Antibody variants against UPF0178 protein Helmi_09130

The target was UPF0178 protein Helmi_09130 from Heliobacterium modesticaldum.

Target sequence: MKLLIDADACPREVLRTSLELGRRFQVPVWTVASFNHVIASDRHVVVGGAAQETDIKVMNLAEPGDVAVTQDFGLAAMLIGKGVRCLGPSGRLYDAERIDLLLEERELKARFRRGGGRTKGPKKRTAEEDRRFAGALETLLREWNG

Starting antibody Fv, numbered sequentially along each chain: VH: QVQLQESGPGLVKPSETLSLTCTVSGFSIKDDPWHWVRQAPGKGLEWLGVIFNTGVPTYNTPFTSRLTISVDTSKNQFSLKLSSVTAADTAVYYCARNQTGTIDHWGQGTLVTVSS VL: EIVLTQSPDFQSVTPKEKVTITCRASQSLGSLLHWYQQKPDQSPKLLIKHASTLLSGIPSRFSGSGSGTDFTLTINSLEAEDAATYYCQQSRKKRRTFGQGTKLEIK

Co-folded model of the target and the binder:
Amino acid sequence: MKLLIDADACPREVLRTSLELGRRFQVPVWTVASFNHVIASDRHVVVGGAAQETDIKVMNLAEPGDVAVTQDFGLAAMLIGKGVRCLGPSGRLYDAERIDLLLEERELKARFRRGGGRTKGPKKRTAEEDRRFAGALETLLREWNG
Amino acid sequence: QVQLQESGPGLVKPSETLSLTCTVSGFSIKDDPWHWVRQAPGKGLEWLGVIFNTGVPTYNTPFTSRLTISVDTSKNQFSLKLSSVTAADTAVYYCARNQTGTIDHWGQGTLVTVSS
Amino acid sequence: EIVLTQSPDFQSVTPKEKVTITCRASQSLGSLLHWYQQKPDQSPKLLIKHASTLLSGIPSRFSGSGSGTDFTLTINSLEAEDAATYYCQQSRKKRRTFGQGTKLEIK
């Protein structure tokens, strides 16, 4: 098992926590990012800036039993189909039902906005989300360790 | 080509320490976890433990008090020590490579007999 | 600890027959179950990873299926060279476990 981080637009505290917990539980942490940043993980993979290169690389590196960290619902849906558990930066563990609901909500909001309606944008990240992420990741790693 | 070779004494007296070394060639020991597995004559496979690239081992629960697995990256080797052995520890001992949760490359195995 | 229980313990089979070996886990594994073949006086050989993925060089008569707690290894048309002991192994936990083994012999 390894922890696979989609590091593009990954919150700094999520990355820090992932590296710390991976070290604590002896789980390799691999990071994938476009070329603009150096991350001291167990394996750092840099891709080019073309669209979807990070997603494609994450999919290619992922194997059944891995845990992935990403906020991309499309990527998460594909990873789940490969037997990978996906954790969002908010500490939410995705499953196939939740992914479908999130994609439907995104489409409904887009239709509403095209019709002249208003929706709220994403909320600013909070310390509570950082705690939820850390707790959720630790739970997954304890289950594997235990 | 990854190759693994177990080495060590084939005979150990009861109450003493069984000591084996696995020499890895064709691959750096730093890149993957490494396993020890044993098989008593005529019996099934018994997983003993794994050592991670950090040098931290994890042991099968019955062996936590007697088993030590360590790595020597400078020699590209990892080792097993099993203390206070009895006749029940007579087995073929395998070292092996971890690949994506599987154990995909195995040494030839070495028979260790525990006898007075 | 995750216990893996194989069935049957032993089977005597005729060449060309279909053989089915089962592995039942005490806890859900998802797809994290692997199958090994061991011939007399040889090291185990990985046949199938992640329940159903055949390794390169393994004959297509071997197949694996299942998820969760119930898994199956199938040999669709048994060959004489398939006489061996077969083991399942889980990687759902850091501490691995093996099934007790299933011995196949040719009639």

All structures and outcomes were computed, so a prediction rather than a laboratory measurement settled each comparison.

1. The first design carried light-chain S31V+R92K. S31 had only grazed target P64, while R92 had formed a salt bridge with target E143 near the like charge of target R85. The modelled interface improved slightly over the start, and both mutations were kept. V31 packed against P64, and K92 gave up the bridge and merely brushed target W144. Better nonpolar contact with the proline or less repulsion from R85 may have helped.

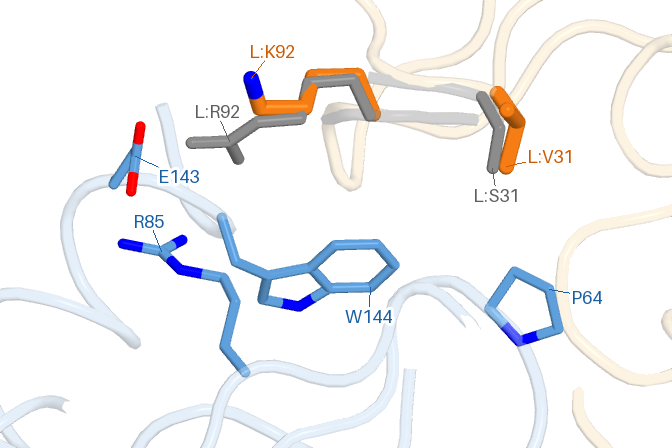
Light-chain S31V+R92K, with old side chains in gray, new ones in orange, and target P64, R85, E143 and W144 in blue. In every panel, a dashed line is a polar contact in that particular model; the discussion ignores those that don't recur across predictions.

2. Heavy-chain P33Q + light-chain K92R replaced a proline with no steady target contact and the lysine that brushed target W144. The modelled interface improved, making this the best design so far. Q33 packed against target P28, and R92 regained its bridge to target E143, again near target R85. Heavy-chain F52 now reached target P28 and D42, while heavy-chain V56 traded packing on target Q26 for a backbone hydrogen bond. The wider contact around P28 plausibly contributed, although the two mutations were not separated here.

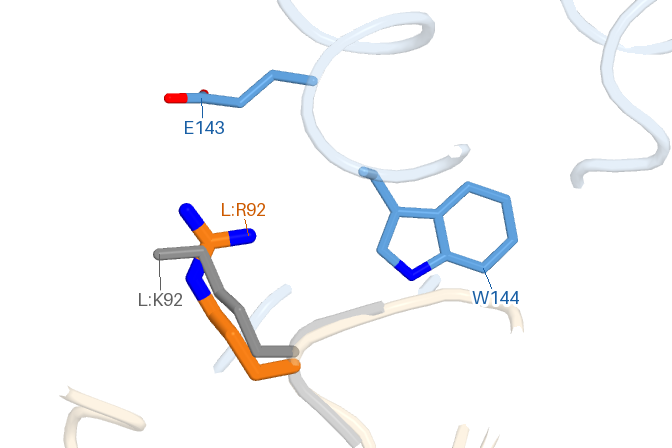
Light-chain K92R beside target E143 and W144.

3. Light-chain K94I altered a residue that hydrogen-bonded to the backbones of target F25 and W144 and packed against target W144 and N145. The modelled interface was essentially unchanged, and design 2 remained the parent. Isoleucine lost the F25 bond but preserved the packing and the backbone-to-backbone bond with W144, and heavy-chain T58 gained a hydrogen bond to target Q26. The lysine's charge therefore seemed dispensable.

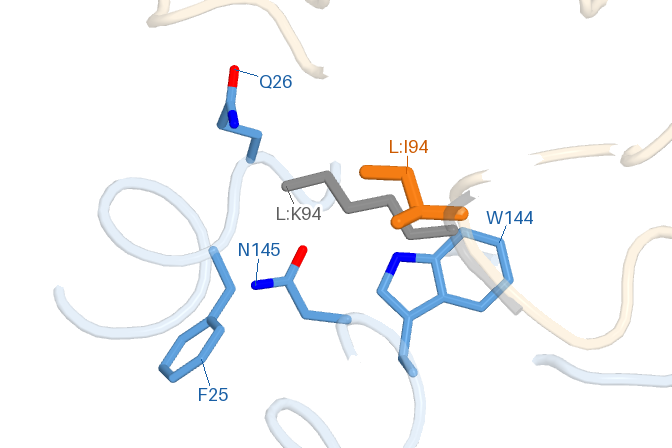
Light-chain K94I with target F25, Q26, W144 and N145.

4. The next design combined heavy-chain T100Y + light-chain R95S. T100 had packed against target E63 and hydrogen-bonded to it, and R95 had bonded to the backbone of target N145. The modelled interface deteriorated, and the pair was dropped. Y100 retained only the packing, and S95 made no lasting contact. A salt bridge from light-chain K49 to E63 also disappeared, as did the heavy-chain V56 bond to target Q26. Lost polar contacts at either mutated site could have been responsible.

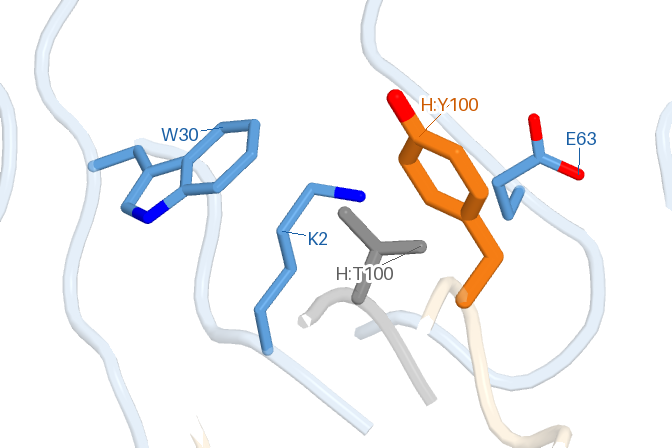
Heavy-chain T100Y with target K2, W30 and E63.

5. In heavy-chain F52Q + light-chain H50R, two rings gave way to flexible polar side chains. F52 had lain against target Q26, V27, P28 and D42, and H50 against target E63 and P64. The modelled interface deteriorated sharply, so neither mutation was kept. Q52 bonded to the Q26 backbone and touched P28, while R50 packed only on P64. The heavy-chain Q33 packing, heavy-chain V56 bond and light-chain K49 bridge were lost. With two patches disturbed together, the cost could not be assigned to one mutation.

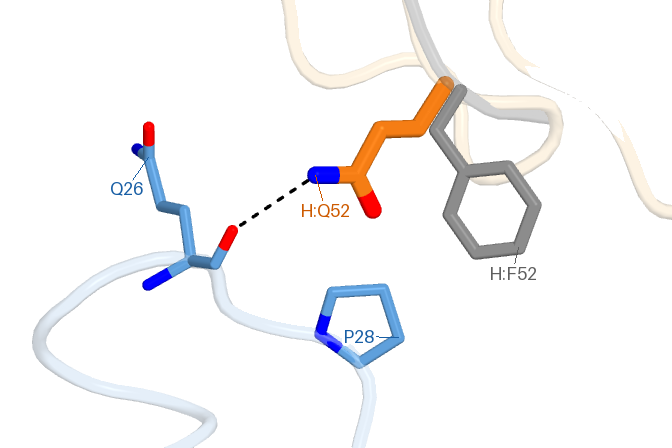
Heavy-chain F52Q near target Q26 and P28, with the old binder laid onto the new pose.

6. Heavy-chain F52H + light-chain K94I changed the ring spanning target Q26 to P28 and D42, and the lysine beside target F25, W144 and N145. The result was a deterioration of the modelled interface, and design 2 stood. H52 packed only on Q26, heavy-chain Q33 left P28, and I94 again lacked the F25 bond. Because K94I alone had been neutral, histidine was the likelier cause, perhaps through a poorer fit to this patch.

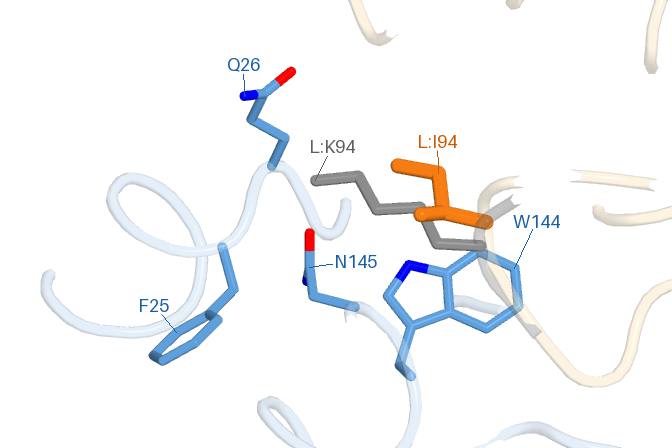
Light-chain K94I among target F25, Q26, W144 and N145.

7. Light-chain S31V had placed a valine against target P64, and V31F now enlarged it. The modelled interface held level, so valine stayed. F31 reached target G83 as well as P64, but light-chain K49 and H50 lost their contacts with target E63, and heavy-chain F52 its packing on target Q26. These losses may have offset the ring's extra reach.

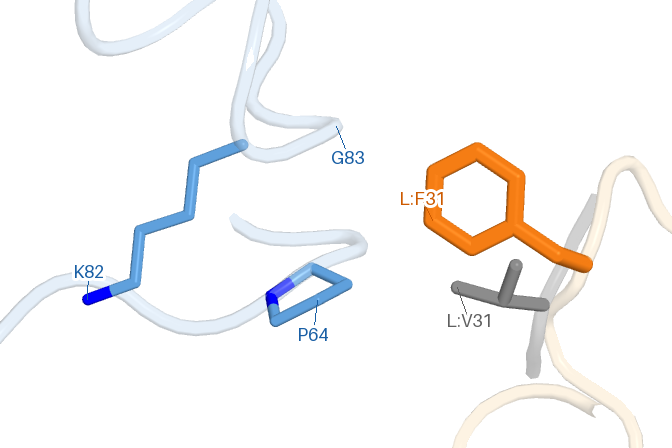
Light-chain V31F with target P64, K82 and G83.

8. Light-chain R92W removed the arginine that bridged to target E143 near target R85. This made little difference to the modelled interface and was not retained. Tryptophan only skimmed target W144. Elsewhere, heavy-chain T100 gained contacts with target M1 and K2, while light-chain K49 and H50 lost theirs with target E63. The E143 bridge may have been worth little because its attraction came with nearby repulsion.

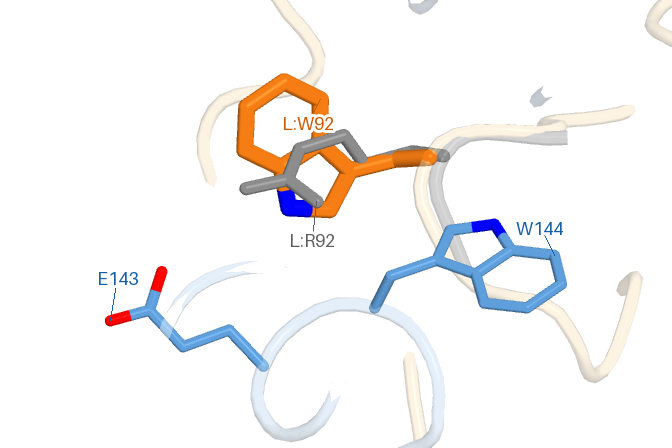
Light-chain R92W beside target E143 and W144.

9. Heavy-chain T100H + light-chain K94L replaced the threonine bonded to target E63 and the lysine bonded to target F25 and W144. The modelled interface deteriorated relative to design 2, which was kept. H100 packed on E63 without a hydrogen bond, L94 behaved much as isoleucine had, and heavy-chain contacts around target Q26 and P28 rearranged. As in design 4, a bulky ring at position 100 was a plausible culprit, but it was not tested alone.

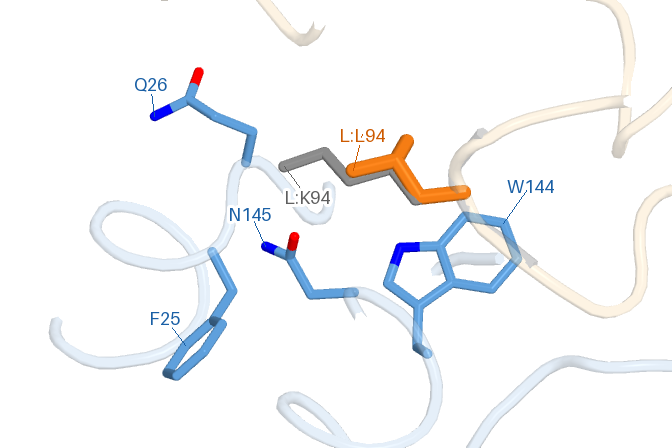
Light-chain K94L with target F25, Q26, W144 and N145.

10. Heavy-chain F52D+T100S shortened the side chain covering target Q26, V27, P28 and D42 and the one bonded to target E63. The modelled interface stayed about the same, and the pair was not adopted. D52 and heavy-chain T54 hydrogen-bonded to Q26, and the serine hydroxyl preserved the E63 bond. Polar contacts may have compensated for lost packing, though the contacts did not fully explain why this design fared better than those with glutamine or histidine at position 52.

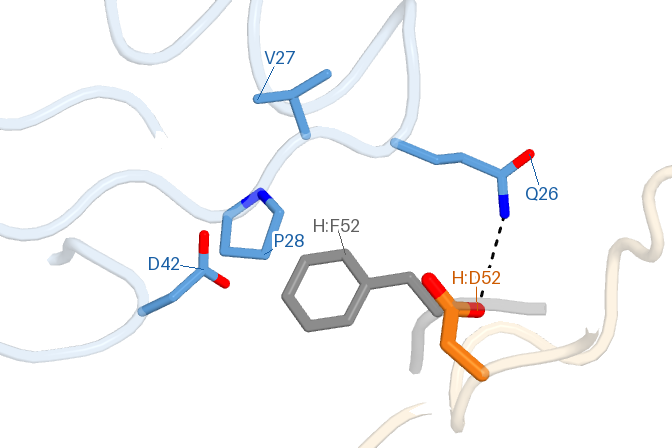
Heavy-chain F52D with target Q26, V27, P28 and D42.

11. Heavy-chain V56S changed a residue that held target Q26 through a backbone hydrogen bond. A slight improvement in the modelled interface made this the best design so far. Serine formed the same bond, so the contacts did not account for the gain. A small polar side chain may simply have suited a position where valine was no longer packing on the target.

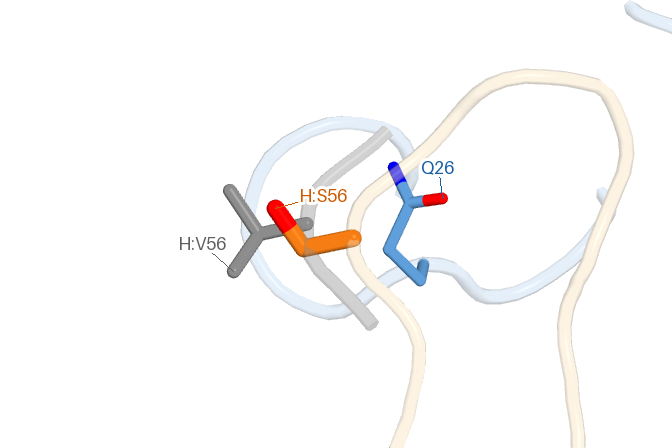
Heavy-chain V56S beside target Q26.

12. Light-chain S91R lengthened a residue that had scarcely reached target W144. The modelled interface neither improved nor deteriorated, and serine stayed. R91 bonded to the backbone of target P64, and heavy-chain T100 bonded to target E63, a contact not steady in design 11. However, light-chain R92 lost its salt bridge and heavy-chain S56 its backbone bond, suggesting an even exchange.

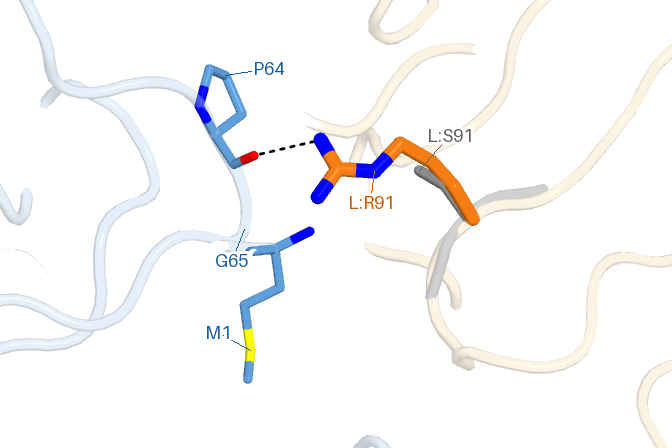
Light-chain S91R with target M1, P64 and G65.

13. Light-chain R92K+K94Q altered the partner of target E143 and the lysine contacting target F25, W144 and N145. With no appreciable change in the modelled interface, design 11 stood. K92 only grazed W144. Q94 lost the F25 bond, kept its backbone bond and packing with W144, and hydrogen-bonded to N145. Backbone pairing needs no particular side chain, which probably explained the tolerance at position 94.

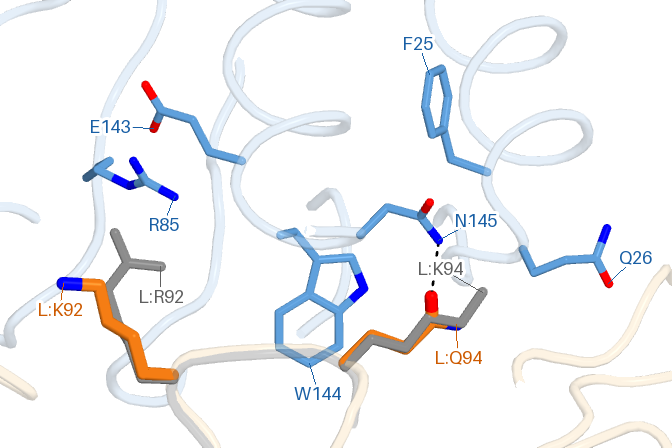
Light-chain R92K+K94Q with target F25, Q26, R85, E143, W144 and N145.

14. Heavy-chain F52I + light-chain V31T replaced the ring over target Q26, V27, P28 and D42 and a valine by then only lightly touching target P64. The modelled interface was comparable to that of design 11, and neither mutation was carried forward. I52 covered Q26 to P28, heavy-chain N53 took up contact with D42, and T31 remained marginal. An aliphatic side chain apparently could stand in for the ring.

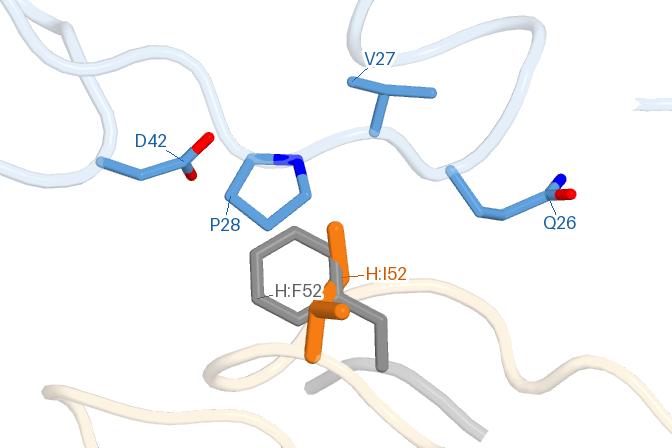
Heavy-chain F52I with target Q26, V27, P28 and D42.

15. Heavy-chain G101S added a side chain where glycine had just brushed target M1. The modelled interface remained level, so glycine was retained. S101 and heavy-chain T100 both hydrogen-bonded to target E63, and T100 also contacted target M1 and W30, while heavy-chain S56 lost its backbone bond. The new bonds may have done little more than repay the cost of taking polar groups out of water.

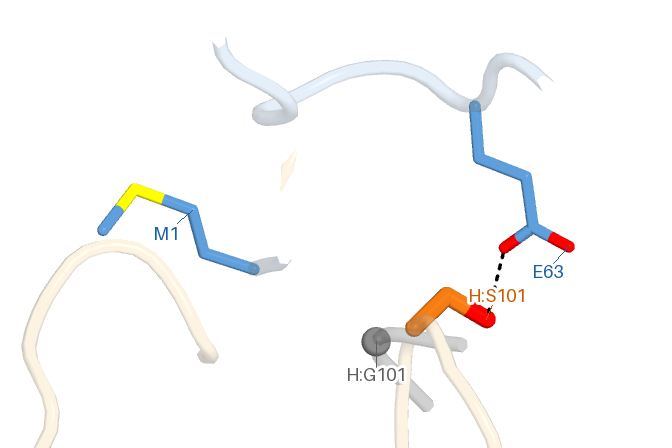
Heavy-chain G101S beside target M1 and E63.

16. Light-chain R92K+K94I exchanged the side chains that bridged to target E143 and bonded to target F25. No real change in the modelled interface followed, and design 11 was kept. K92 made only glancing contact with target W144, while I94 maintained the backbone bond to it and packed on it and target N145. This again suggested that both lost interactions were expendable.

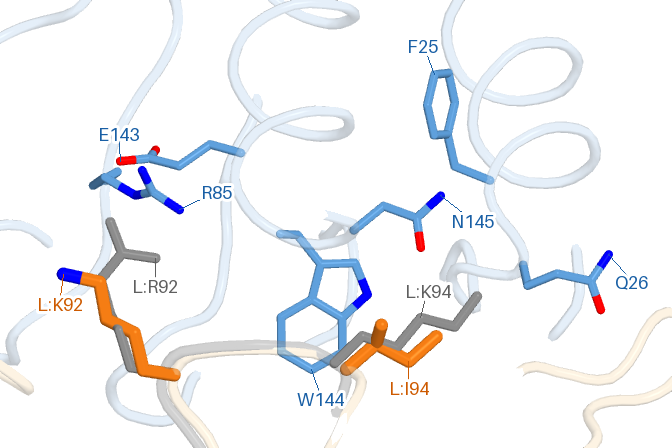
Light-chain R92K+K94I with target F25, Q26, R85, E143, W144 and N145.

17. Light-chain R92Y put a neutral ring in place of the arginine near target E143 and R85. The modelled interface was much as before, and the mutation was set aside. Y92 hardly touched target W144, and light-chain K94 stopped packing on target N145. As with tryptophan, removing an attraction and a repulsion together may have had little net effect.

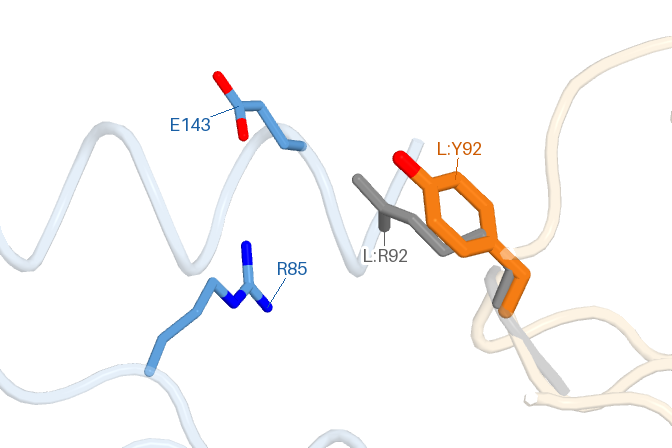
Light-chain R92Y beside target R85 and E143.

The best design overall was design 11, carrying heavy-chain P33Q+V56S and light-chain S31V. Its modelled interface was greatly improved over the start and was predicted with confidence.

Final sequence: VH: QVQLQESGPGLVKPSETLSLTCTVSGFSIKDDQWHWVRQAPGKGLEWLGVIFNTGSPTYNTPFTSRLTISVDTSKNQFSLKLSSVTAADTAVYYCARNQTGTIDHWGQGTLVTVSS VL: EIVLTQSPDFQSVTPKEKVTITCRASQSLGVLLHWYQQKPDQSPKLLIKHASTLLSGIPSRFSGSGSGTDFTLTINSLEAEDAATYYCQQSRKKRRTFGQGTKLEIK

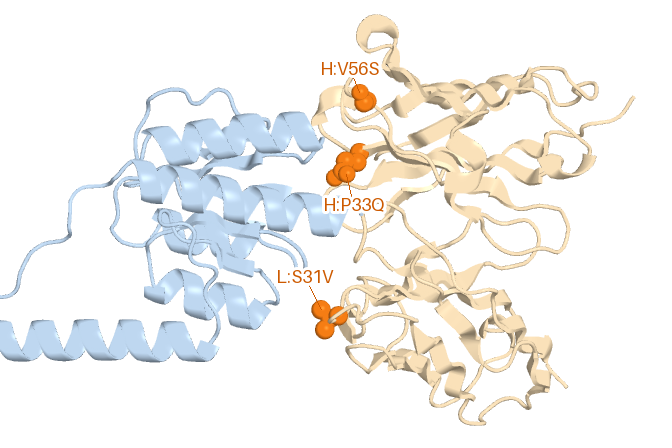
The final complex, with the target in pale blue, the binder in pale orange and side chains differing from the start as orange spheres.

The predictions favored a binder that engaged three patches. At target Q26 to P28 and D42, they favored heavy-chain Q33 against the proline, a hydrophobic phenylalanine or isoleucine at heavy-chain 52 and, slightly, serine over valine at heavy-chain 56. Aspartate at 52 was also tolerated alongside heavy-chain T100S. At target E63 to G65, light-chain L32 and H50 supplied packing, light-chain 31 accepted valine, threonine or phenylalanine, and a small hydroxyl side chain appeared to suit heavy-chain 100. At target E143 to N145, light-chain K93, K94 and R95 hydrogen-bonded to the target backbone, and light-chain positions 92 and 94 accepted varied side chains.

The predictions disfavored designs with tyrosine or histidine at heavy-chain 100, glutamine or histidine at heavy-chain 52, arginine at light-chain 50 or serine at light-chain 95, although each was seen only with a second mutation. Extra contacts from larger side chains at light-chain 91 or heavy-chain 101 brought no predicted benefit.